Ranking antibody Fv mutants against a Burkholderiales helix-turn-helix regulator

The target is a helix-turn-helix transcriptional regulator from Burkholderiales.

Target sequence: MEKVLVTASEAAAMLSMGRSTFFRKVTQGDLPQPVKFGGVTRWRVDDIRAVGQASQPTMPSTHDAEADIAHGCTQP

Starting Fv, numbered sequentially along each chain: VH: EVQLVQSGAEVKKPGSSVKVSCKASGGTFSGYVISWVRQAPGQGLEWMGVIYVLVDQTDYAQKFQGRVTITADESTSTAYMELSSLRSEDTAVYYCARNIVSGGTRGIDYWGQGTLVTVSS VL: NFMLTQPHSVSESPGKTVTISCTRSSGSIGSNSVQWYQQRPGSAPTTVIYRNSYRRSGVPDRFSGSIDSSSNSASLTISGLKTEDEADYYCQSSESGSVPLVFGGGTKLTVL

The predicted pose of the binder on its target:
Amino acid sequence: MEKVLVTASEAAAMLSMGRSTFFRKVTQGDLPQPVKFGGVTRWRVDDIRAVGQASQPTMPSTHDAEADIAHGCTQP
Amino acid sequence: EVQLVQSGAEVKKPGSSVKVSCKASGGTFSGYVISWVRQAPGQGLEWMGVIYVLVDQTDYAQKFQGRVTITADESTSTAYMELSSLRSEDTAVYYCARNIVSGGTRGIDYWGQGTLVTVSS
Amino acid sequence: NFMLTQPHSVSESPGKTVTISCTRSSGSIGSNSVQWYQQRPGSAPTTVIYRNSYRRSGVPDRFSGSIDSSSNSASLTISGLKTEDEADYYCQSSESGSVPLVFGGGTKLTVL
Repeated sequence: MEKVLVTASEAAAMLSMGRSTFFRKVTQGDLPQPVKFGGVTRWRVDDIRAVGQASQPTMPSTHDAEADIAHGCTQP
Repeated sequence: EVQLVQSGAEVKKPGSSVKVSCKASGGTFSGYVISWVRQAPGQGLEWMGVIYVLVDQTDYAQKFQGRVTITADESTSTAYMELSSLRSEDTAVYYCARNIVSGGTRGIDYWGQGTLVTVSS
Repeated sequence: NFMLTQPHSVSESPGKTVTISCTRSSGSIGSNSVQWYQQRPGSAPTTVIYRNSYRRSGVPDRFSGSIDSSSNSASLTISGLKTEDEADYYCQSSESGSVPLVFGGGTKLTVL
């Protein structure tokens, strides 16, 4: 099942992070803020994935050609 | 200017529960991390647990796991600590306290005034 | 898990200097920040030192904090002692990747 929202535990796991470290970093403003609704607290999957992208060095854009052959048919 | 104001003293019988409130002002409550710390008469400070309000998550000291519940109500800017199955050894002053969250520091910057809970038959 | 050990009591005369030690049983004292709290009789604790050596706003500069990796300890030093400094003092630290705040046993400071 493809999720659009994840729990705190799921978000921490996606970042390979212990739960207490994740809580502290979110509270500090170092990680994406949650969405709150109806007493529920969740993170958007795209926000968590963007953390990995923001931490990567900028690379020259050959990405469409190479990625399209390897991953292009299956990527959104 | 941050203030933490706690509910009043309570006298309880063994086996009952107590729920202490902690109303916060002077900042953005959703960003608070609130610890609960108790102090038995003539004794030192004992950390009981914490709530991270923003992420709606708690952690408890092993000693209190299963007996303590910490909650927060963002609409009233109030944290709560409930301790169940009370015994005479639970007689103490209970403090709410705001954790420092900046710079990787793990400590407290503001303390509530304390709530005396007396457990006697 | 680690412990923070403080002397049970210290005393000194007004105007003099006292140092309260806080020794960590395992792991390095420098691995996590040390805080110091003052508790006057009948009152809630207040934070006086955070991050080893930073004074909280409003705390007199005669209060200072330090750490010493060779003895694996932190120290709170109070110079120019005043009778209002008579209080219990607690050090506190933590462990990386862990949640609990660990307090020292406390030190009663008497100003004679």

Every structure and outcome here is computed, and none is measured.

1. The first mutant is heavy-chain V33Q, in CDR-H1, where the valine only grazes target T27. It ranks lower than the starting design and is dropped. The glutamine version cannot be placed on the target with confidence, so there are no new contacts to read. Possibly a compact, nonpolar side chain supports the neighboring loops in a way that a longer, polar one cannot.

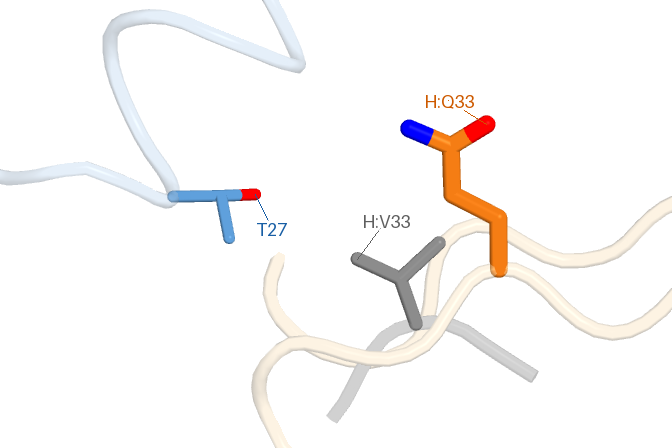
Heavy-chain V33Q near target T27, with the old side chain gray, the new one orange and the target blue. Throughout, dashed lines are the polar contacts of just the one model drawn; the text goes by what most predictions agree on, which may be fewer bonds.

2. Heavy-chain G104D replaces a CDR-H3 glycine that lightly touches target R24 and Q28. The edit is predicted to be strongly beneficial, and this becomes the best design so far. The pose shifts, and the aspartate makes only slight contact with target R24, with no salt bridge. A negative charge near that arginine may help, as may a less flexible loop, but the direct contacts do not explain so large a gain.

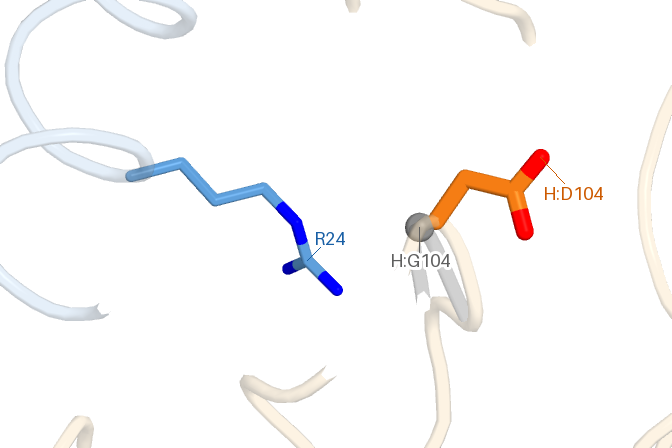
Heavy-chain G104D beside target R24, with the old binder laid onto the new pose.

3. Heavy-chain T58Q changes a CDR-H2 residue that has a backbone hydrogen bond with target R19. It is predicted to be neutral, so the threonine stays. Glutamine makes the same bond, which suggests that the path of the main chain matters more here than the side chain does.

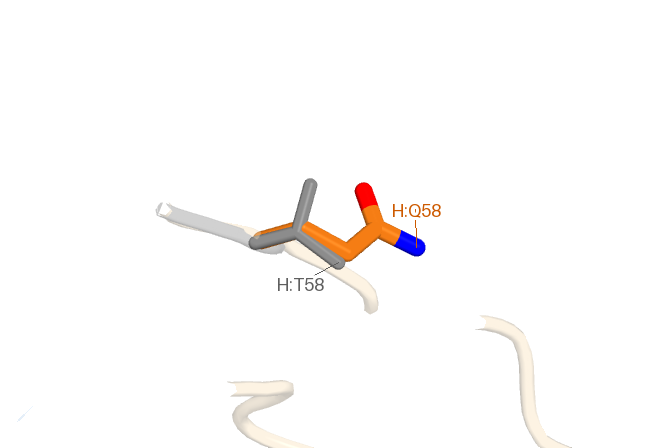
Heavy-chain T58Q, with no target residue close enough to draw.

4. Light-chain R55H alters a CDR-L2 arginine that has no consistent contact with the target. The mutant ranks about level with the best design so far and is not kept. Histidine finds no partner either. The backbone hydrogen bond between light-chain G97 and target S20 disappears, apparently at little cost.

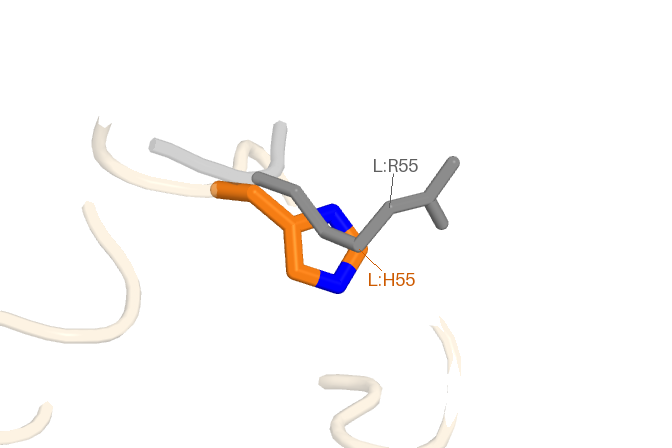
Light-chain R55H, with no target residue within drawing range.

5. Heavy-chain I100F + light-chain R51Y puts an aromatic residue in each chain. The CDR-H3 isoleucine has a backbone hydrogen bond with target R24, while the CDR-L2 arginine makes no lasting target contact. The pair is computed to be highly unfavorable and is discarded. No reliable pose emerges. A bulky ring could distort CDR-H3 where its backbone meets the target, but either edit could be responsible.

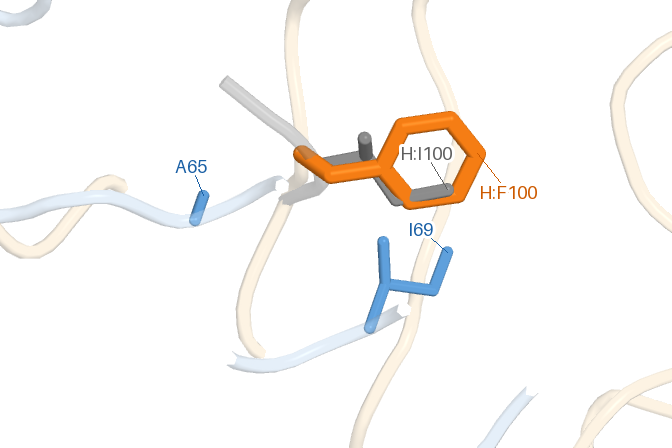
Heavy-chain I100F laid onto the earlier design's pose, with target A65 and I69.

6. Heavy-chain V101N + D109V changes two CDR-H3 residues. The valine rests against target T27 and has a backbone hydrogen bond with target Q28, whereas the aspartate just brushes target A65. This mutant ranks far lower, and neither edit is kept. The asparagine only skims target T27 and Q28, and heavy-chain I100 and T105 lose their backbone bonds to target R24. The new valine does pack against target I69. That seems poor compensation for loosening the loop's hold on the helix, though the effects of the two edits cannot be separated.

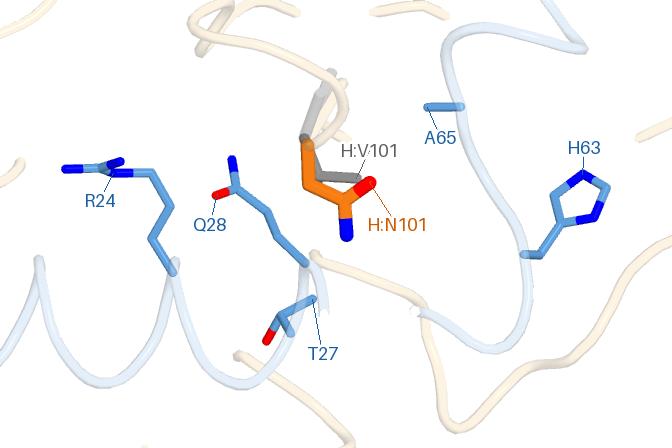
Heavy-chain V101N among target R24, T27, Q28, H63 and A65.

7. Light-chain R56P replaces another CDR-L2 arginine with no regular target partner. The prediction is neutral, and the best design so far is unchanged. The pose moves, but proline also makes no steady contact. Since it both removes a charge and restricts the backbone, this position looks fairly tolerant.

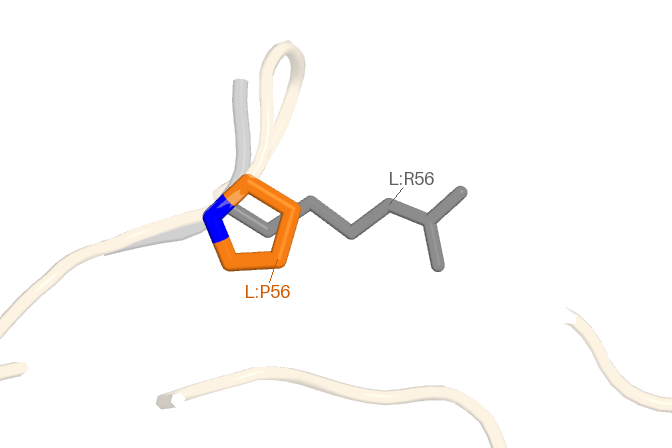
Light-chain R56P, with the old binder laid onto the new pose and no target residue near enough to show.

8. Heavy-chain G31K + light-chain R56Q combines an edit at that same arginine with one at a CDR-H1 glycine that grazes target T27. The pair is computed to be favorable, and both edits are carried forward. The lysine still only grazes target T27, and the glutamine has no stable target contact. The pose shifts, and light-chain G97 loses its backbone bond to target S20. These contacts do not account for the gain, and neither edit can take the credit alone.

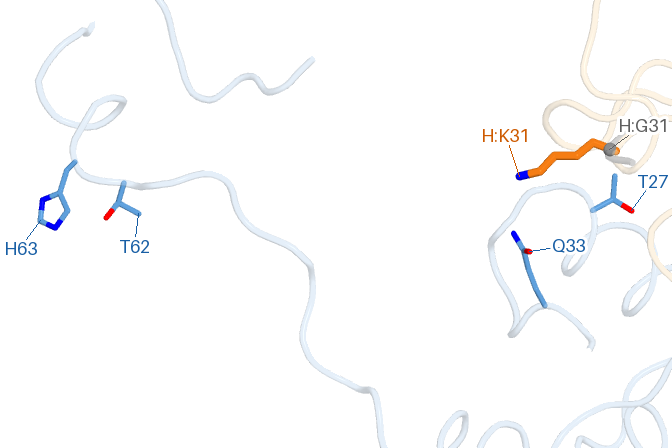
Heavy-chain G31K with target T27, Q33, T62 and H63.

9. Heavy-chain V55L adds one carbon to a CDR-H2 side chain nestled against target F23, V26 and W43. The edit is predicted to be strongly deleterious, so valine stays. Leucine keeps those partners and also reaches target P34, but the pose shifts. Heavy-chain V53 loses its backbone hydrogen bond to target K36, and heavy-chain L54 comes away from target V26. The likely reason is that valine already fills this hydrophobic site, so extra reach pushes its neighbors out of position.

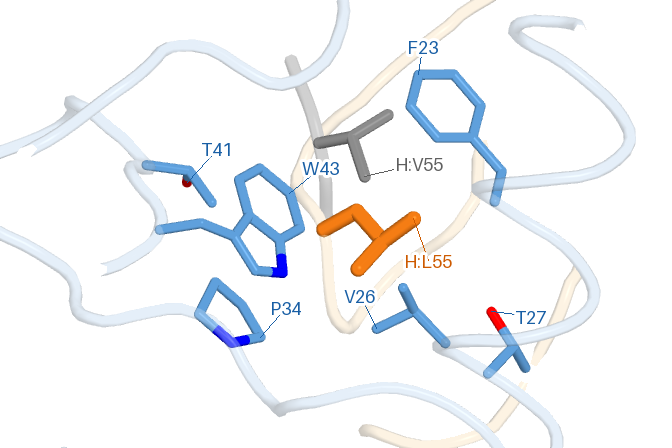
Heavy-chain V55L among target F23, V26, T27, P34, T41 and W43.

10. Heavy-chain V55F swaps the same valine, with its contacts to target F23, V26 and W43, for an aromatic ring. It ranks far below the best design so far and is dropped. The prediction yields no trustworthy placement. Phenylalanine is chemically a reasonable match for aromatic partners, so size and shape are the more probable obstacles, as with leucine.

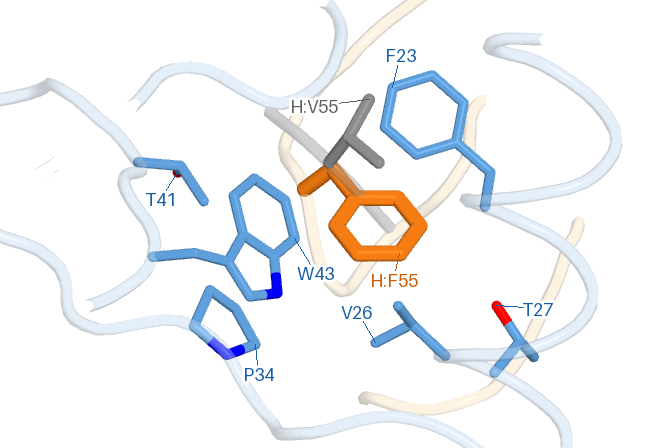
Heavy-chain V55F with target F23, V26, T27, P34, T41 and W43.

11. Heavy-chain D59S + D104I removes two negative charges. The first aspartate, in CDR-H2, forms a salt bridge with target R19, and the second lightly touches target R24. The result is computed to be very unfavorable, and both aspartates are retained. The mutant has no dependable pose. Losing acidic groups opposite two arginines is a plausible cause, but the pair does not show which edit matters more.

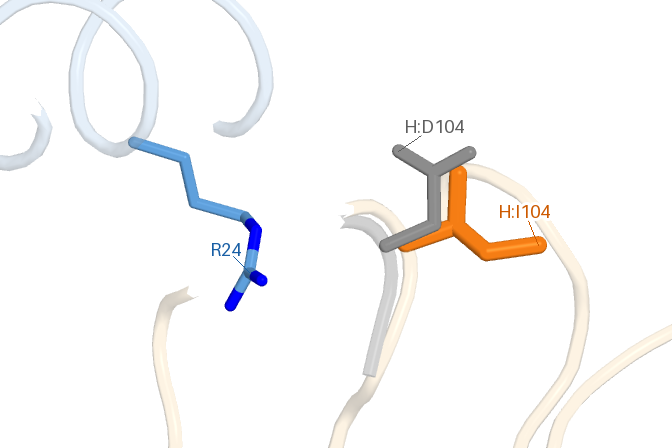
Heavy-chain D104I near target R24, laid onto the earlier design's pose.

12. Heavy-chain Y52N replaces a CDR-H2 tyrosine that lies against target F23. This is predicted to be severely deleterious and is not adopted. The complex is too uncertain for contacts to be assigned. Asparagine can still form hydrogen bonds, but it probably lacks the reach and the broad, flat surface needed to cover the target's phenylalanine.

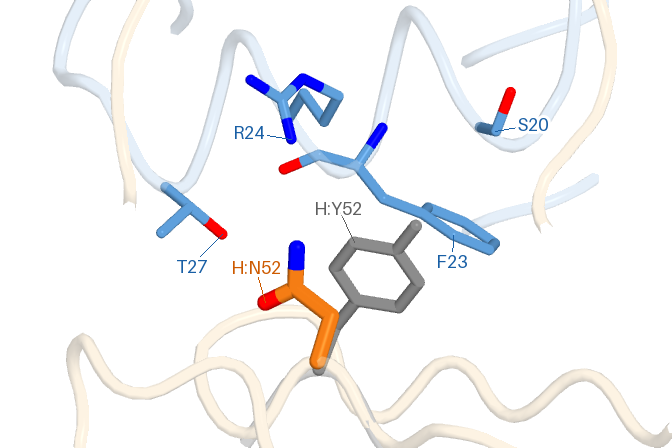
Heavy-chain Y52N laid onto the earlier design's pose, with target S20, F23, R24 and T27.

13. Light-chain V99D changes a CDR-L3 valine in marginal contact with target S20. The mutant ranks higher and becomes the best design so far. The aspartate hydrogen-bonds to that serine, which a valine side chain cannot do. As the pose adjusts, heavy-chain Y52 gains its own hydrogen bond to target S20 and packs against target R24, while heavy-chain D59 loses its salt bridge with target R19. The improved fit around the serine appears to outweigh the lost ion pair.

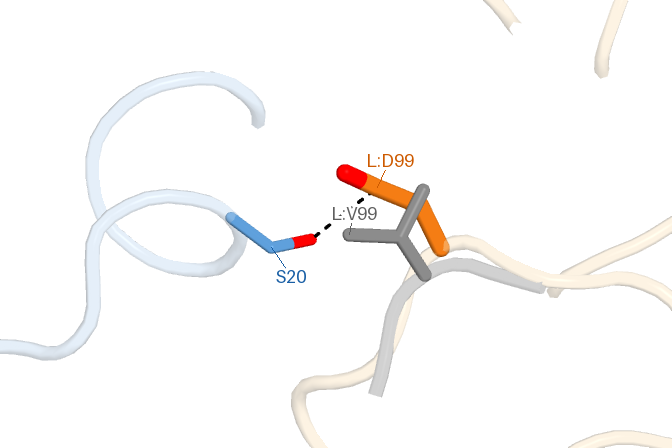
Light-chain V99D beside target S20, with the old binder laid onto the new pose.

14. Heavy-chain K31G restores the starting glycine in place of the lysine that brushes target T27. The reversal is predicted to be neutral, and the lysine remains in the design. Glycine makes the same slight contact in a shifted pose. The lysine therefore seems dispensable in this background. That hints at a role for light-chain R56Q in the earlier gain, although that edit is not tested alone.

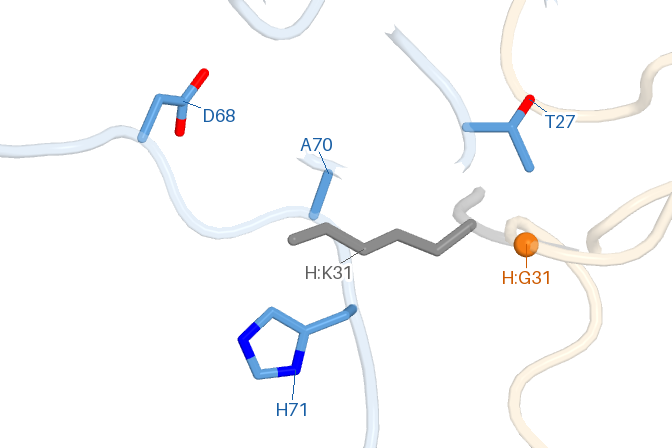
Heavy-chain K31G with target T27, D68, A70 and H71.

15. Heavy-chain Y110D edits a tyrosine at the end of CDR-H3 that has no persistent target contact. It ranks about the same and is left behind. The pose shifts, but the aspartate does not engage the target either. Added negative charge seems to offer little without a partner nearby.

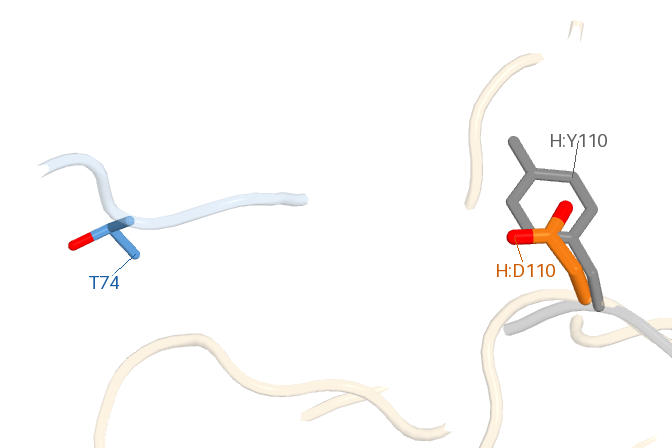
Heavy-chain Y110D with target T74.

16. Heavy-chain S102L enlarges a CDR-H3 serine that skims target R24, Q28 and I69. The computed effect is neutral, so the serine is kept. Leucine still only skims target R24 and Q28 and no longer touches I69. Its larger hydrophobic surface presumably finds no pocket in which to bury itself.

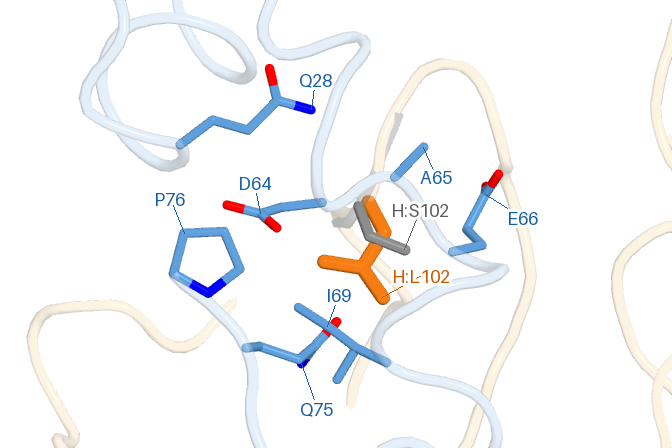
Heavy-chain S102L with target Q28, D64, A65, E66, I69, Q75 and P76, the old binder laid onto the new pose.

17. Heavy-chain Y32F removes the hydroxyl from a CDR-H1 tyrosine that does not consistently touch the target. The mutant ranks alongside the best design so far without replacing it. Phenylalanine also lacks a steady contact, despite a shift in pose, so the hydroxyl appears to contribute little.

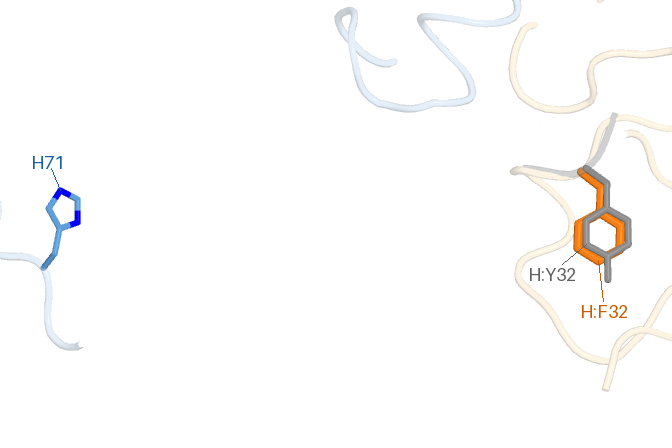
Heavy-chain Y32F with target H71.

18. Heavy-chain V55P + light-chain D99S changes both the valine that sits against target F23, V26 and W43 and the aspartate bonded to target S20. The combination is predicted to be strongly deleterious and is rejected. No convincing pose is found. Proline may bend CDR-H2 away from its hydrophobic site, and serine may be too short to hold the hydrogen bond, but the loss cannot be assigned to either one.

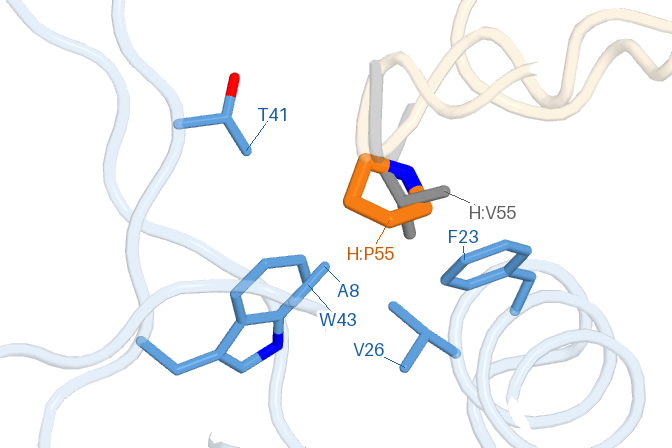
Heavy-chain V55P laid onto the earlier design's pose, with target A8, F23, V26, T41 and W43.

The best design overall is mutant 13, which carries heavy-chain G31K + G104D and light-chain R56Q + V99D. It ranks far higher than the starting design, and its interface is predicted with confidence.

Final sequence: VH: EVQLVQSGAEVKKPGSSVKVSCKASGGTFSKYVISWVRQAPGQGLEWMGVIYVLVDQTDYAQKFQGRVTITADESTSTAYMELSSLRSEDTAVYYCARNIVSGDTRGIDYWGQGTLVTVSS VL: NFMLTQPHSVSESPGKTVTISCTRSSGSIGSNSVQWYQQRPGSAPTTVIYRNSYRQSGVPDRFSGSIDSSSNSASLTISGLKTEDEADYYCQSSESGSDPLVFGGGTKLTVL

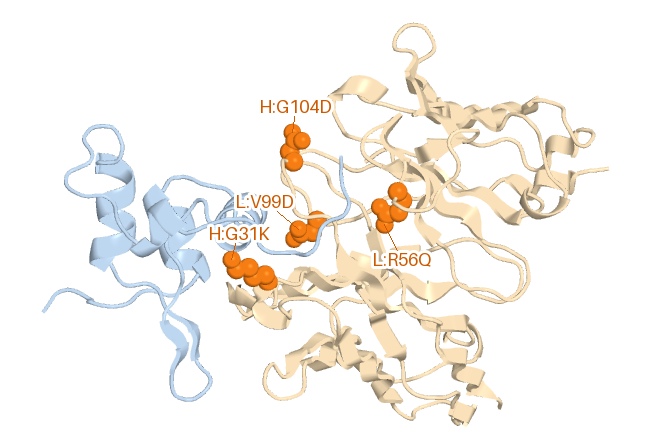
The whole final complex, with the target pale blue, the binder pale orange and the side chains that differ from the start as orange spheres.

The predictions favor a binder whose CDR-H2 closely fits the hydrophobic patch formed by target F23, V26, P34 and W43. That means a compact valine at heavy-chain 55 and a tyrosine at heavy-chain 52, which packs against target F23 and R24 and hydrogen-bonds to S20. Around them, heavy-chain L54 covers target V26 and P34, and heavy-chain Q57 meets target A8, F23 and R19. Target K36 is held by backbone bonds with heavy-chain V53 and L54 and a salt bridge with heavy-chain E74. These surrounding positions are not varied, so their preferences remain open.

Along target R24, T27 and Q28, the predictions favor a CDR-H3 that preserves the backbone hydrogen bonds of heavy-chain I100, V101, G103 and T105, with the valine resting on target T27. Aspartate is preferred over glycine at heavy-chain 104, near target R24, perhaps because it eases repulsion between that arginine and heavy-chain R106. It is also preferred over valine at light-chain 99, where it joins heavy-chain Y52 and R106 in bonding to target S20.

The predictions argue against larger side chains at heavy-chain 55, asparagine at heavy-chain 52 and glutamine at heavy-chain 33. Edits at heavy-chain 100 and 101 also call for caution, though that evidence comes only from pairs. The single edits at heavy-chain 31, 32, 58, 102 and 110 and light-chain 55 and 56 make little difference, so the modelled interface leaves the most freedom there.